# Side-chain replacements in a nanobody against Holo from Streptomyces

A surface that mixes exposed hydrocarbon with charged groups poses a chemical problem: a binder must cover the nonpolar parts without leaving polar atoms stripped of water and unpaired. The site considered here, on Holo from an unclassified Streptomyces, is such a surface, with leucine, isoleucine and phenylalanine lying close to aspartate and arginine across helices and loops. All structures and outcomes below were computed, and none was measured.

Target sequence, possibly a single domain of the protein: MSRPVTQVKEWILRRHPDRSDIPADLDLIENRLIDSLAFAEFLFLLEELSGRSIDRDNLQVDDFRTLTSIEEKFLGVVAR

Starting nanobody (VHH): QVQLVESGGGLVQAGGSLRLSCVVSGSSFRVLFAGWYRQAPGKQRELVAAILGDIQADYVDSVKGRFTISKDNAKKTVYLQMNSLKPEDTADYFCNLLIFVRGVEQVWGQGTQVTVSS

Computed backbone of the complex, before any changes:
């Protein structure tokens, strides 16, 4: 049973067979691990994993740059 | 409600150029993603060009070097410049946004037809 962020990492790695791992703070966009062609599918994945529609009031491209920020903004179901 | 209106399609000879425009209107507008899709008769809609925020534009291989996506935030307009057009580019072209409404929602226009004659 993997955490949602591990499932995000695996989704990205399947598209990049030359890479064996993704450090939690690696910039996914600058390193072309997520590009604009893949972005809509990626965002759909995040909605599925979070179990809710993403709150867009504070949404920025920077929220998607690292696995750490993705987990904190979209996949951390407990903020207590 | 956000609405998208595409324009700029038409009939053009192979080797020609067209510039598609997608004008965005509505009561709320926060755009994370803009893309151009196309759909030929009997085929699935396919993404051909996309821009993420103000940062990164990407293209599928079949149009790379020929098509350019851009946007003008002041005019709320997304463009697709299509050069060196081929008969295989014949399709309905659709602008798509991922925007804030309630969760992640795609907004589509009604399309603009591009026909490239040989």
């Amino acid at each position: 049973m993997s955490r949602p962020v591990t499932q995000v990492k695996e989704w990205i790695l399947r598209r990049h067979p030359d890479r064996s791992d993704i450090p939690a703070d690696l910039d996914l966009i600058e390193n072309r691990l997520i590009d604009s062609l893949a972005f809509a599918e990626f965002l759909f994945l995040l909605e599925e994993l979070s179990g809710r529609s993403i709150d867009r009031d504070n949404l920025q491209v920077d929220d998607f740059r690292t696995l750490t920020s993705i987990e904190e903004k979209f996949l951390g179901v407990v903020a207590r | 409600q956000v609405q998208l209106v595409e324009s700029g399609g038409g009939l053009v000879q192979a080797g020609g150029s067209l510039r598609l425009s997608c004008v965005v209107s509505g009561s709320s507008f926060r755009v994370l993603f803009a893309g151009w899709y196309r759909q030929a008769p009997g085929k699935q809609r396919e993404l051909v060009a996309a821009i993420l925020g103000d940062i990164q534009a990407d293209y599928v291989d079949s149009v790379k070097g020929r098509f350019t996506i851009s946007k003008d935030n002041a005019k709320k307009t997304v463009y697709l410049q299509m050069n060196s057009l081929k008969p295989e580019d014949t399709a309905d072209y659709f602008c798509n946004l991922l925007i804030f409404v309630r969760g992640v929602e795609q907004v589509w226009g009604q399309g603009t037809q591009v026909t490239v004659s040989s």

Residues are numbered sequentially along each chain, without an antibody numbering scheme. Each variant was made from, and compared with, the best design at that point, called the parent. The starting nanobody could not be placed on the target with confidence.

## 1. R102G

The replacement R102G, in the binder's CDR3, was predicted to bind worse than the parent. It removed a positive charge and made the backbone more flexible, but neither design had a reliable pose, so no contact could account for the result.

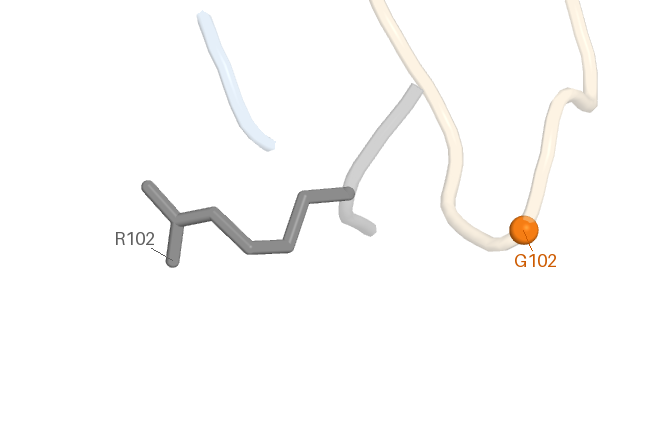
R102G, with the old binder laid onto the new pose and no target residue close enough to draw; close-ups show old side chains in gray, new ones in orange and target residues in blue. Here and below, any dashes link polar atoms that lie close in one sampled model; the text follows the consensus of the predictions, so the two can differ.

## 2. Q56R

With Q56R in CDR2, the nanobody was predicted to bind worse. A neutral amide became a longer, positively charged side chain. The binding geometry remained uncertain, leaving the cause unknown.

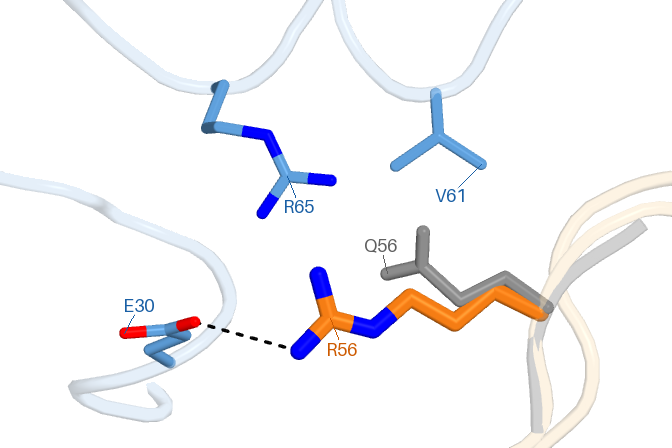
Q56R, with the old binder laid onto the new pose, near target Glu30, Val61 and Arg65.

## 3. Q56R and V104L

Combining Q56R with V104L in CDR3 gave a variant predicted to bind worse. Leucine extended the nonpolar reach of position 104, but there was again no dependable pose in which to judge either side chain.

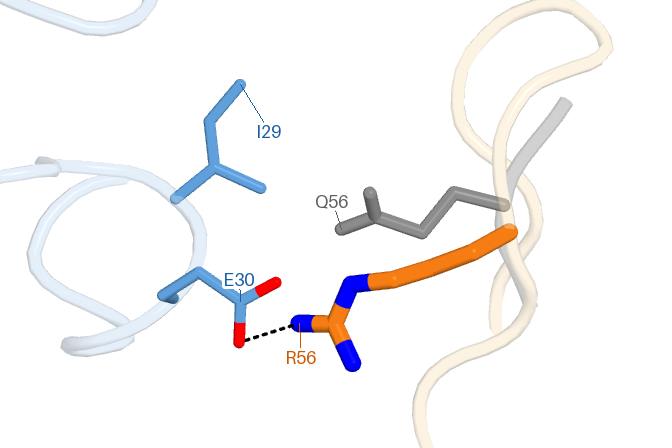
Q56R, with the old binder laid onto the new pose, near target Ile29 and Glu30.

## 4. L32R

L32R, in CDR1, was also predicted to bind worse. It exchanged a hydrophobic side chain for a charged one that is costly to bury, although without a settled pose burial could not be assessed. The starting sequence remained the parent.

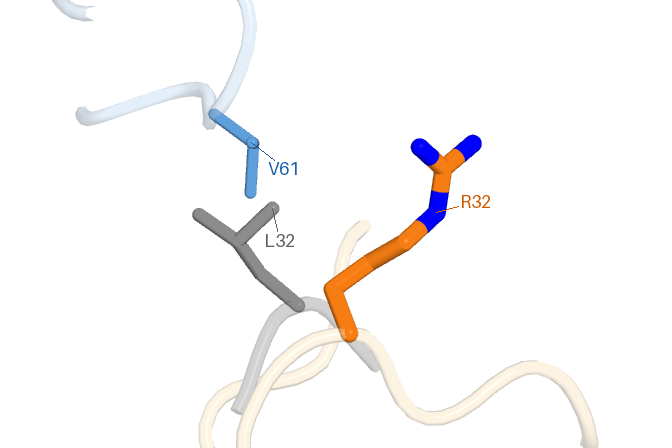
L32R, with the old binder laid onto the new pose, near target Val61.

## 5. R30S and F100V

The variant carrying R30S in CDR1 and F100V in CDR3 was predicted to bind about as well as the parent. It could be placed on the target, with binder Val100 resting against target Arg56 and Leu59, while binder Ser30 made no lasting contact. These contacts brought no overall gain, and neither replacement was kept.

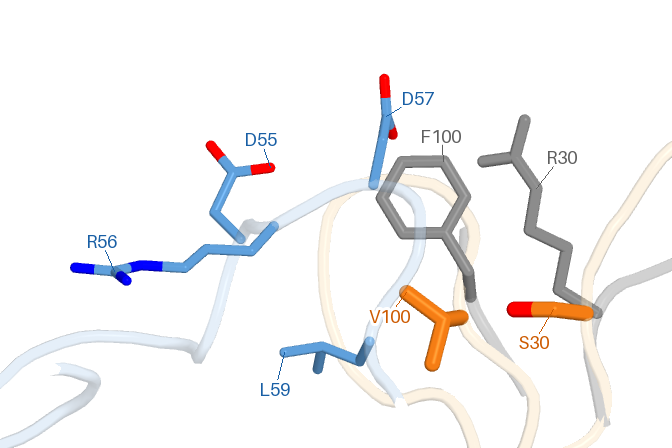
F100V and R30S, with target Asp55, Arg56, Asp57 and Leu59.

## 6. L98I and V104L

Two CDR3 replacements, L98I and V104L, together gave a variant predicted to bind better. Where the parent had no reliable pose, binder Ile98 now lay against Ala40 and Leu43 of a target helix. Binder Leu104 met target Leu43, Ile54 and Leu59, and formed a main-chain hydrogen bond with Ile54.

Aliphatic side chains suit this nonpolar patch, and covering it plausibly helped to seat the loop. Neither replacement had been tested alone, so the credit belonged to the pair. This variant became the parent.

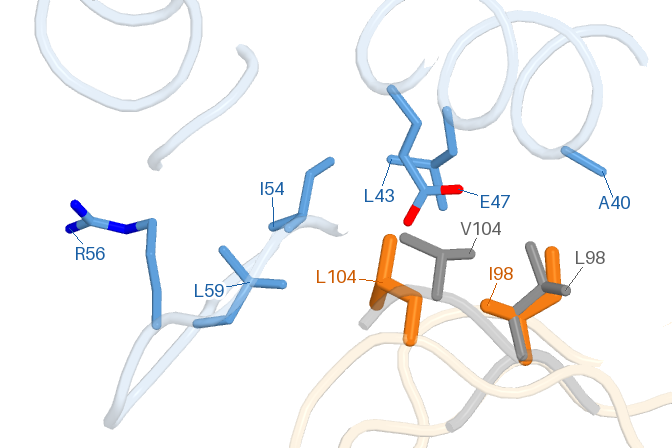
V104L and L98I, with target Ala40, Leu43, Ile54 and Leu59.

## 7. L32W

Enlarging a CDR1 side chain through L32W produced a variant predicted to bind worse. Binder Leu32 had been in contact with target Leu59, whereas the tryptophan variant could not be placed reliably. The rigid indole may have been too large for the space, even though it is hydrophobic.

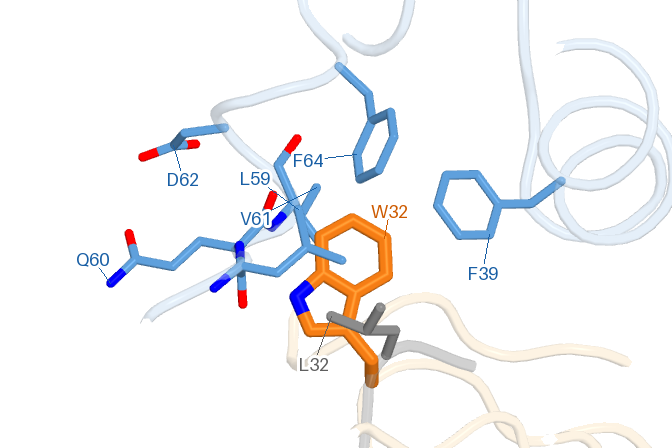
L32W, laid onto the earlier design's pose, with target Phe39, Leu59, Val61 and Phe64.

## 8. F33H

The CDR1 replacement F33H was predicted to bind better. Binder Phe33 had made only nonpolar contacts, with target Phe39 and Ala40. Histidine kept the contact with Phe39, lay against target Ser36 and hydrogen-bonded to its backbone. Next door, binder Leu32 shifted from target Leu59 to Phe39 and Val61.

An imidazole offers both a flat face for packing and nitrogens for hydrogen bonding, which probably suited this boundary between polar and nonpolar surface. The resettling of Leu32 may also have contributed. His33 was carried forward.

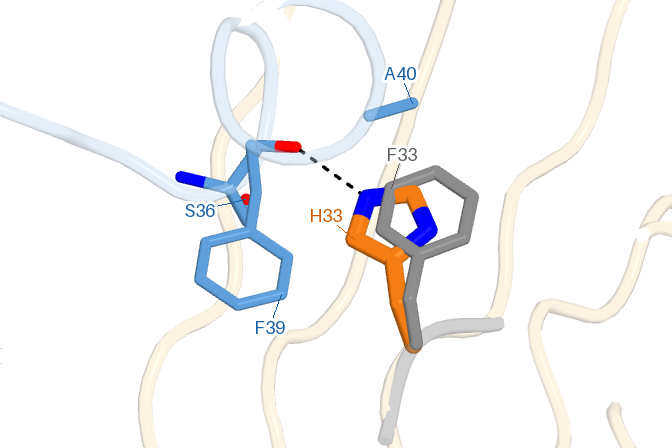
F33H, with target Ser36, Phe39 and Ala40.

## 9. I51H and D58E

When I51H and D58E were introduced in CDR2, the variant was predicted to bind worse. Binder position 51 only grazed target Ser36 with either side chain. Binder Asp58, by contrast, had formed a salt bridge with target Arg32 and hydrogen bonds with both the side chain and backbone of Ser36.

Glu58 lost the salt bridge and the bonds made by the carboxylate, keeping its main-chain bond to Ser36, and it remained near the like charge of target Asp35. The extra methylene probably misplaced the acid group, although a cost from His51 could not be excluded.

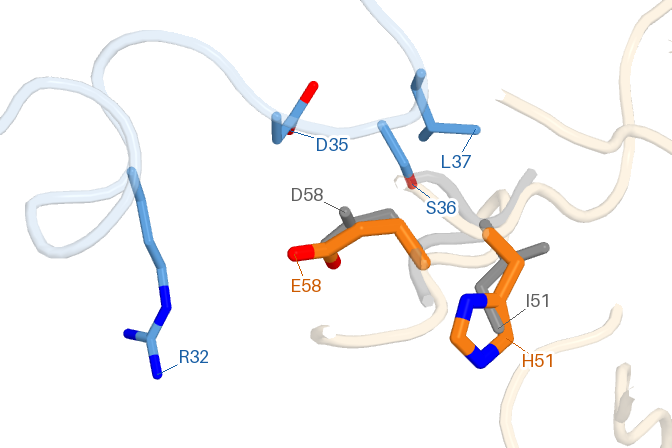
D58E and I51H, with target Arg32, Asp35, Ser36 and Leu37.

## 10. I55D and D58F

The CDR2 pair I55D and D58F was predicted to bind far worse, and the pose became unreliable. Binder Ile55 had had no persistent partner on the target. Phenylalanine at position 58 could not reproduce the aspartate's salt bridge or side-chain hydrogen bonds, making it the likelier cause, though the new charge at position 55 was not tested separately.

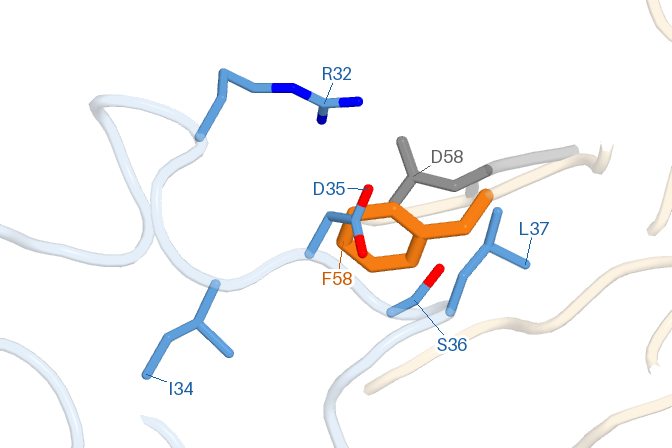
D58F, laid onto the earlier design's pose, with target Arg32, Asp35, Ser36 and Leu37.

## 11. L32K

L32K was predicted to bind far worse. Binder Leu32 had nestled against target Phe39 and Val61, and with lysine no dependable pose remained. Those neighbours offer an ammonium group no compensation for lost water, so this position probably required an uncharged side chain.

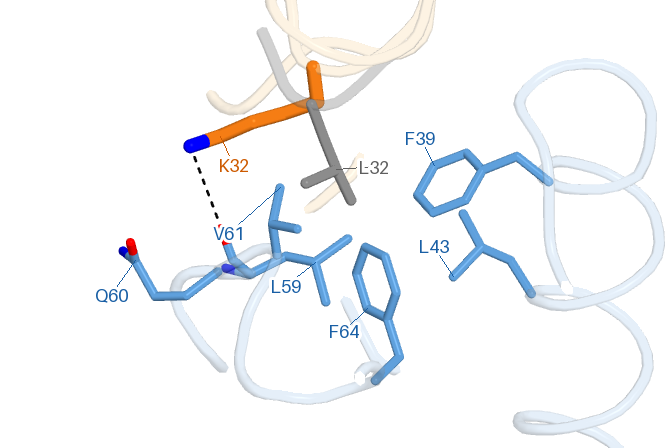
L32K, with target Phe39, Leu59, Val61 and Phe64.

## 12. A50S and L104M

With A50S in CDR2 and L104M in CDR3, predicted binding was essentially unchanged. Binder Ser50 kept the main-chain bond that alanine had made to target Ser36, and its hydroxyl added hydrogen bonds to Ser36 and the backbone of Leu37. Binder Met104 stayed on target Leu43 but turned toward Phe44 and Glu47, giving up Ile54, Leu59 and the main-chain bond to Ile54.

Elsewhere, binder Leu32 gained target Gln60 and Phe64, and binder Phe100 left target Arg56. Gains and losses may have cancelled, and the parent was retained.

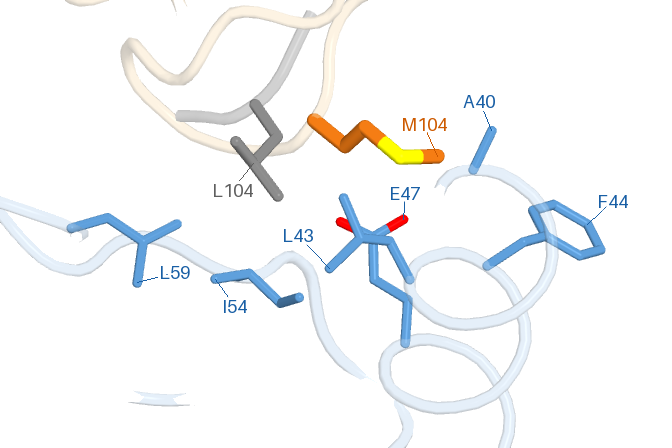
L104M, with target Leu43, Phe44, Glu47, Ile54 and Leu59.

## 13. R30H and H33M

Making R30H and H33M together in CDR1 yielded a variant predicted to bind worse. Binder Arg30 had hydrogen-bonded to the backbone of target Leu59, which the shorter histidine only brushed. Binder Met33 touched target Phe39 and Ala40, as phenylalanine once had, without the hydrogen bond to Ser36.

Binder Leu104 also drifted toward target Glu47, losing Leu59 and its main-chain bond to Ile54. The result was consistent with a useful polar role for His33, but did not isolate it.

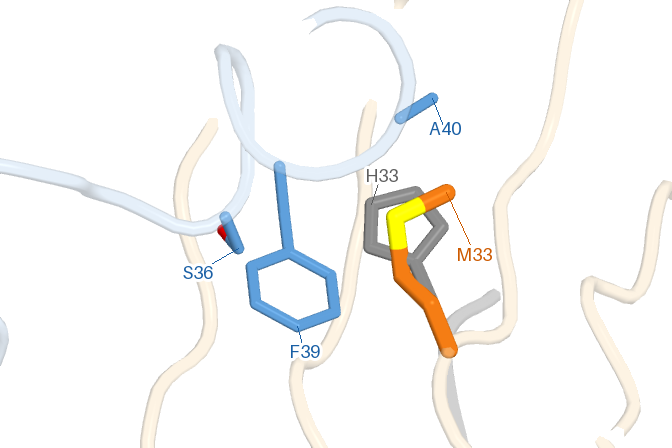
H33M, with target Ser36, Phe39 and Ala40.

## 14. Q56R

On the current parent, Q56R was predicted to bind worse. Binder Gln56 had sat lightly against target Ile29, Arg32 and Ile34 to Ser36. Arginine made firmer contact with Ile29 and Arg32 and hydrogen-bonded to the Ile29 backbone, but brought its positive charge close to that of target Arg32. Repulsion may have outweighed the added contacts.

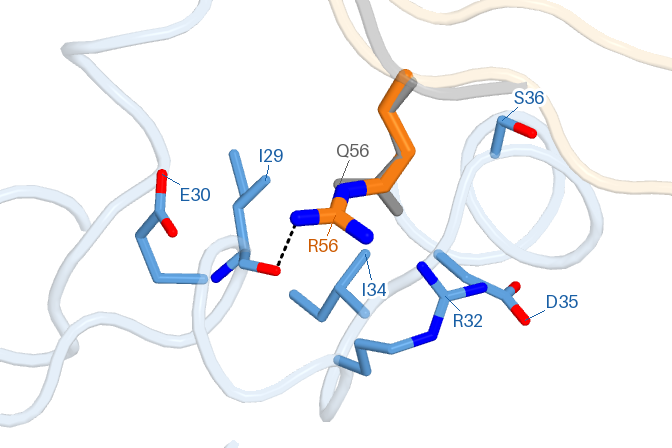
Q56R, with target Ile29, Arg32, Asp35 and Ser36.

## 15. Y59G and I98V

The variant with Y59G in CDR2 and I98V in CDR3 was predicted to bind far worse and could no longer be placed reliably. Binder Tyr59 had only skimmed target Leu37, and binder Ile98 had covered target Ala40 and Leu43. Valine is just one carbon smaller, so the contacts poorly explained a loss this large. Replacing tyrosine with glycine may instead have loosened the nanobody's own structure.

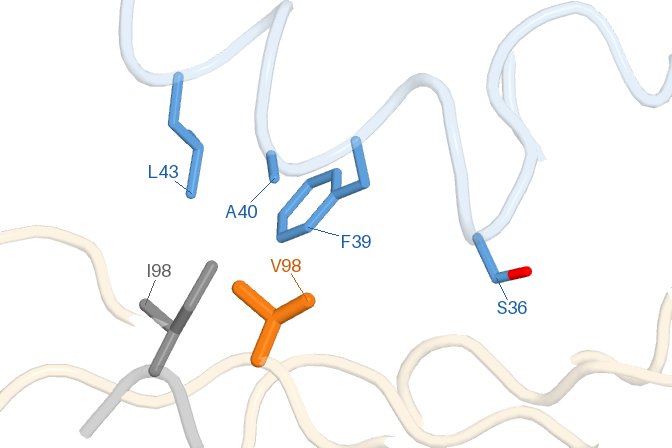
I98V, with target Ser36, Phe39, Ala40 and Leu43.

## 16. L32I and L52F

L32I in CDR1, combined with L52F in CDR2, was predicted to bind far worse. Both binder leucines had rested on target Phe39 and Val61, with Leu52 also reaching Ile29 and Ser36, and the variant had no reliable pose. Since both replacements preserved hydrophobicity, shape was the likely problem. Isoleucine branches closer to the backbone and phenylalanine is bulkier, and either could have spoiled the fit.

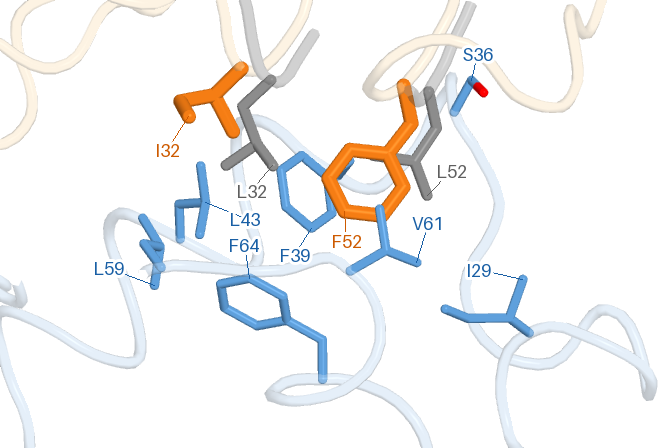
L52F and L32I, with target Ile29, Ser36, Phe39 and Val61.

## 17. R30K and I98S

Predicted binding stayed about level with R30K and I98S. Binder Lys30 lost the arginine's hydrogen bond to target Leu59, and binder Ser98 made only glancing contact with target Ala40 and Leu43. Binder Leu104 left Leu59, while binder Leu32 gained target Phe64 and binder Ala50 gained target Leu37.

Those gains may have compensated, but neither Arg30 nor a large side chain at position 98 appeared essential. This also cast doubt on I98V as the cause of the loss in variant 15. The parent was unchanged.

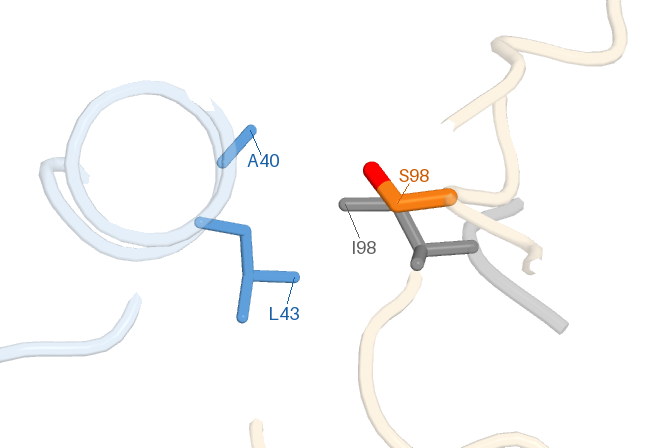
I98S, with target Ala40 and Leu43.

## 18. R102G

R102G, made on the current parent, was predicted to bind no better and no worse. Arginine and glycine at this CDR3 position both lay at the fringe of target Asp55, so the side chain apparently contributed little. The replacement was not kept.

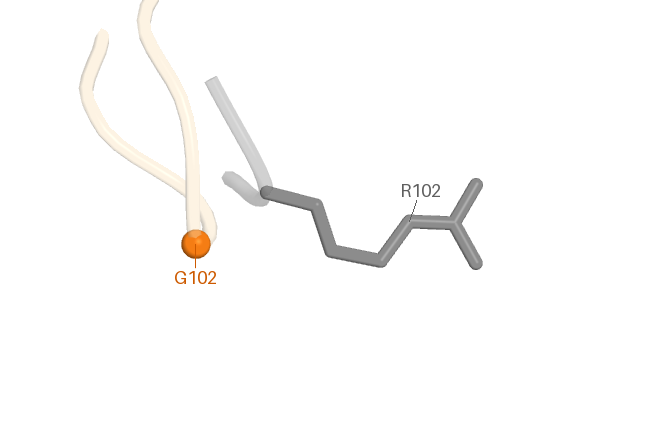
R102G, with no target residue close enough to be drawn.

## 19. F100V and R102G

Together, F100V and R102G gave a variant predicted to bind far better. Binder Phe100 had spread over target Arg56, Asp57 and Leu59, whereas valine touched only Leu59. Binder Gly102, in place of an arginine that had grazed target Asp55, formed a main-chain hydrogen bond with Asp57.

Removing the ring may have let the more flexible CDR3 approach the target's loop. R102G alone had been neutral, so F100V was needed for the gain, although it was never tested alone and the two may have cooperated. Both were retained.

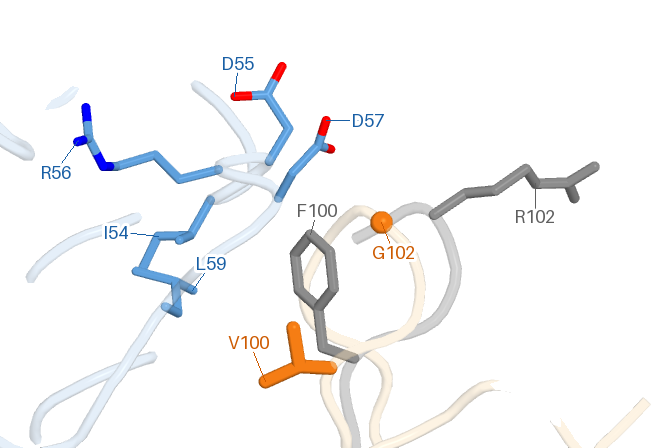
F100V and R102G, with target Asp55, Arg56, Asp57 and Leu59.

## What the predictions favored at this site

Variant 19 was the best design overall. It carried F33H, L98I, F100V, R102G and V104L and was predicted to bind far better than the starting nanobody, with moderate confidence in its modelled interface.

Final sequence: QVQLVESGGGLVQAGGSLRLSCVVSGSSFRVLHAGWYRQAPGKQRELVAAILGDIQADYVDSVKGRFTISKDNAKKTVYLQMNSLKPEDTADYFCNLIIVVGGLEQVWGQGTQVTVSS

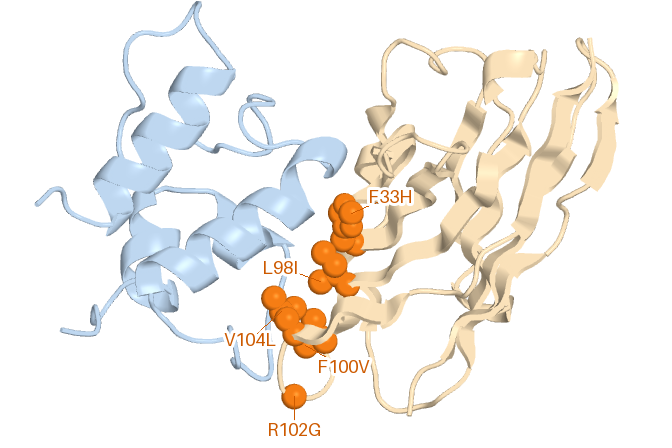
The final complex, with the target in pale blue, the binder in pale orange and the side chains that differ from the start as orange spheres.

On the target's nonpolar surface, the predictions favored aliphatic side chains of fitting shape. Binder Leu32 and Leu52 shared target Phe39 and Val61, and binder Leu104 bridged target Leu43, Ile54 and Leu59. Framework Leu47 of the binder covered target Leu37. Binder Ile98 added contact with target Ala40 and Leu43, although serine there and methionine at 104 were each tolerated alongside another replacement.

Around target Ser36, they favored accurately placed polar groups: histidine at binder position 33, the main chain at 50, and a short aspartate at 58 that also paired with target Arg32. Along the target loop from Ile54 to Leu59, they favored backbone pairing by binder residues 102 and 104, with a compact valine at 100 accompanying glycine at 102. Binder Arg30 added a bond to the Leu59 backbone but seemed dispensable.

The predictions argued against charge or great bulk at binder position 32, and against arginine at 56, beside target Arg32. Less certainly, because these changes came in pairs, they disfavored a longer or nonpolar side chain at 58, methionine at 33, glycine at 59, and reshaping the leucines at 32 and 52.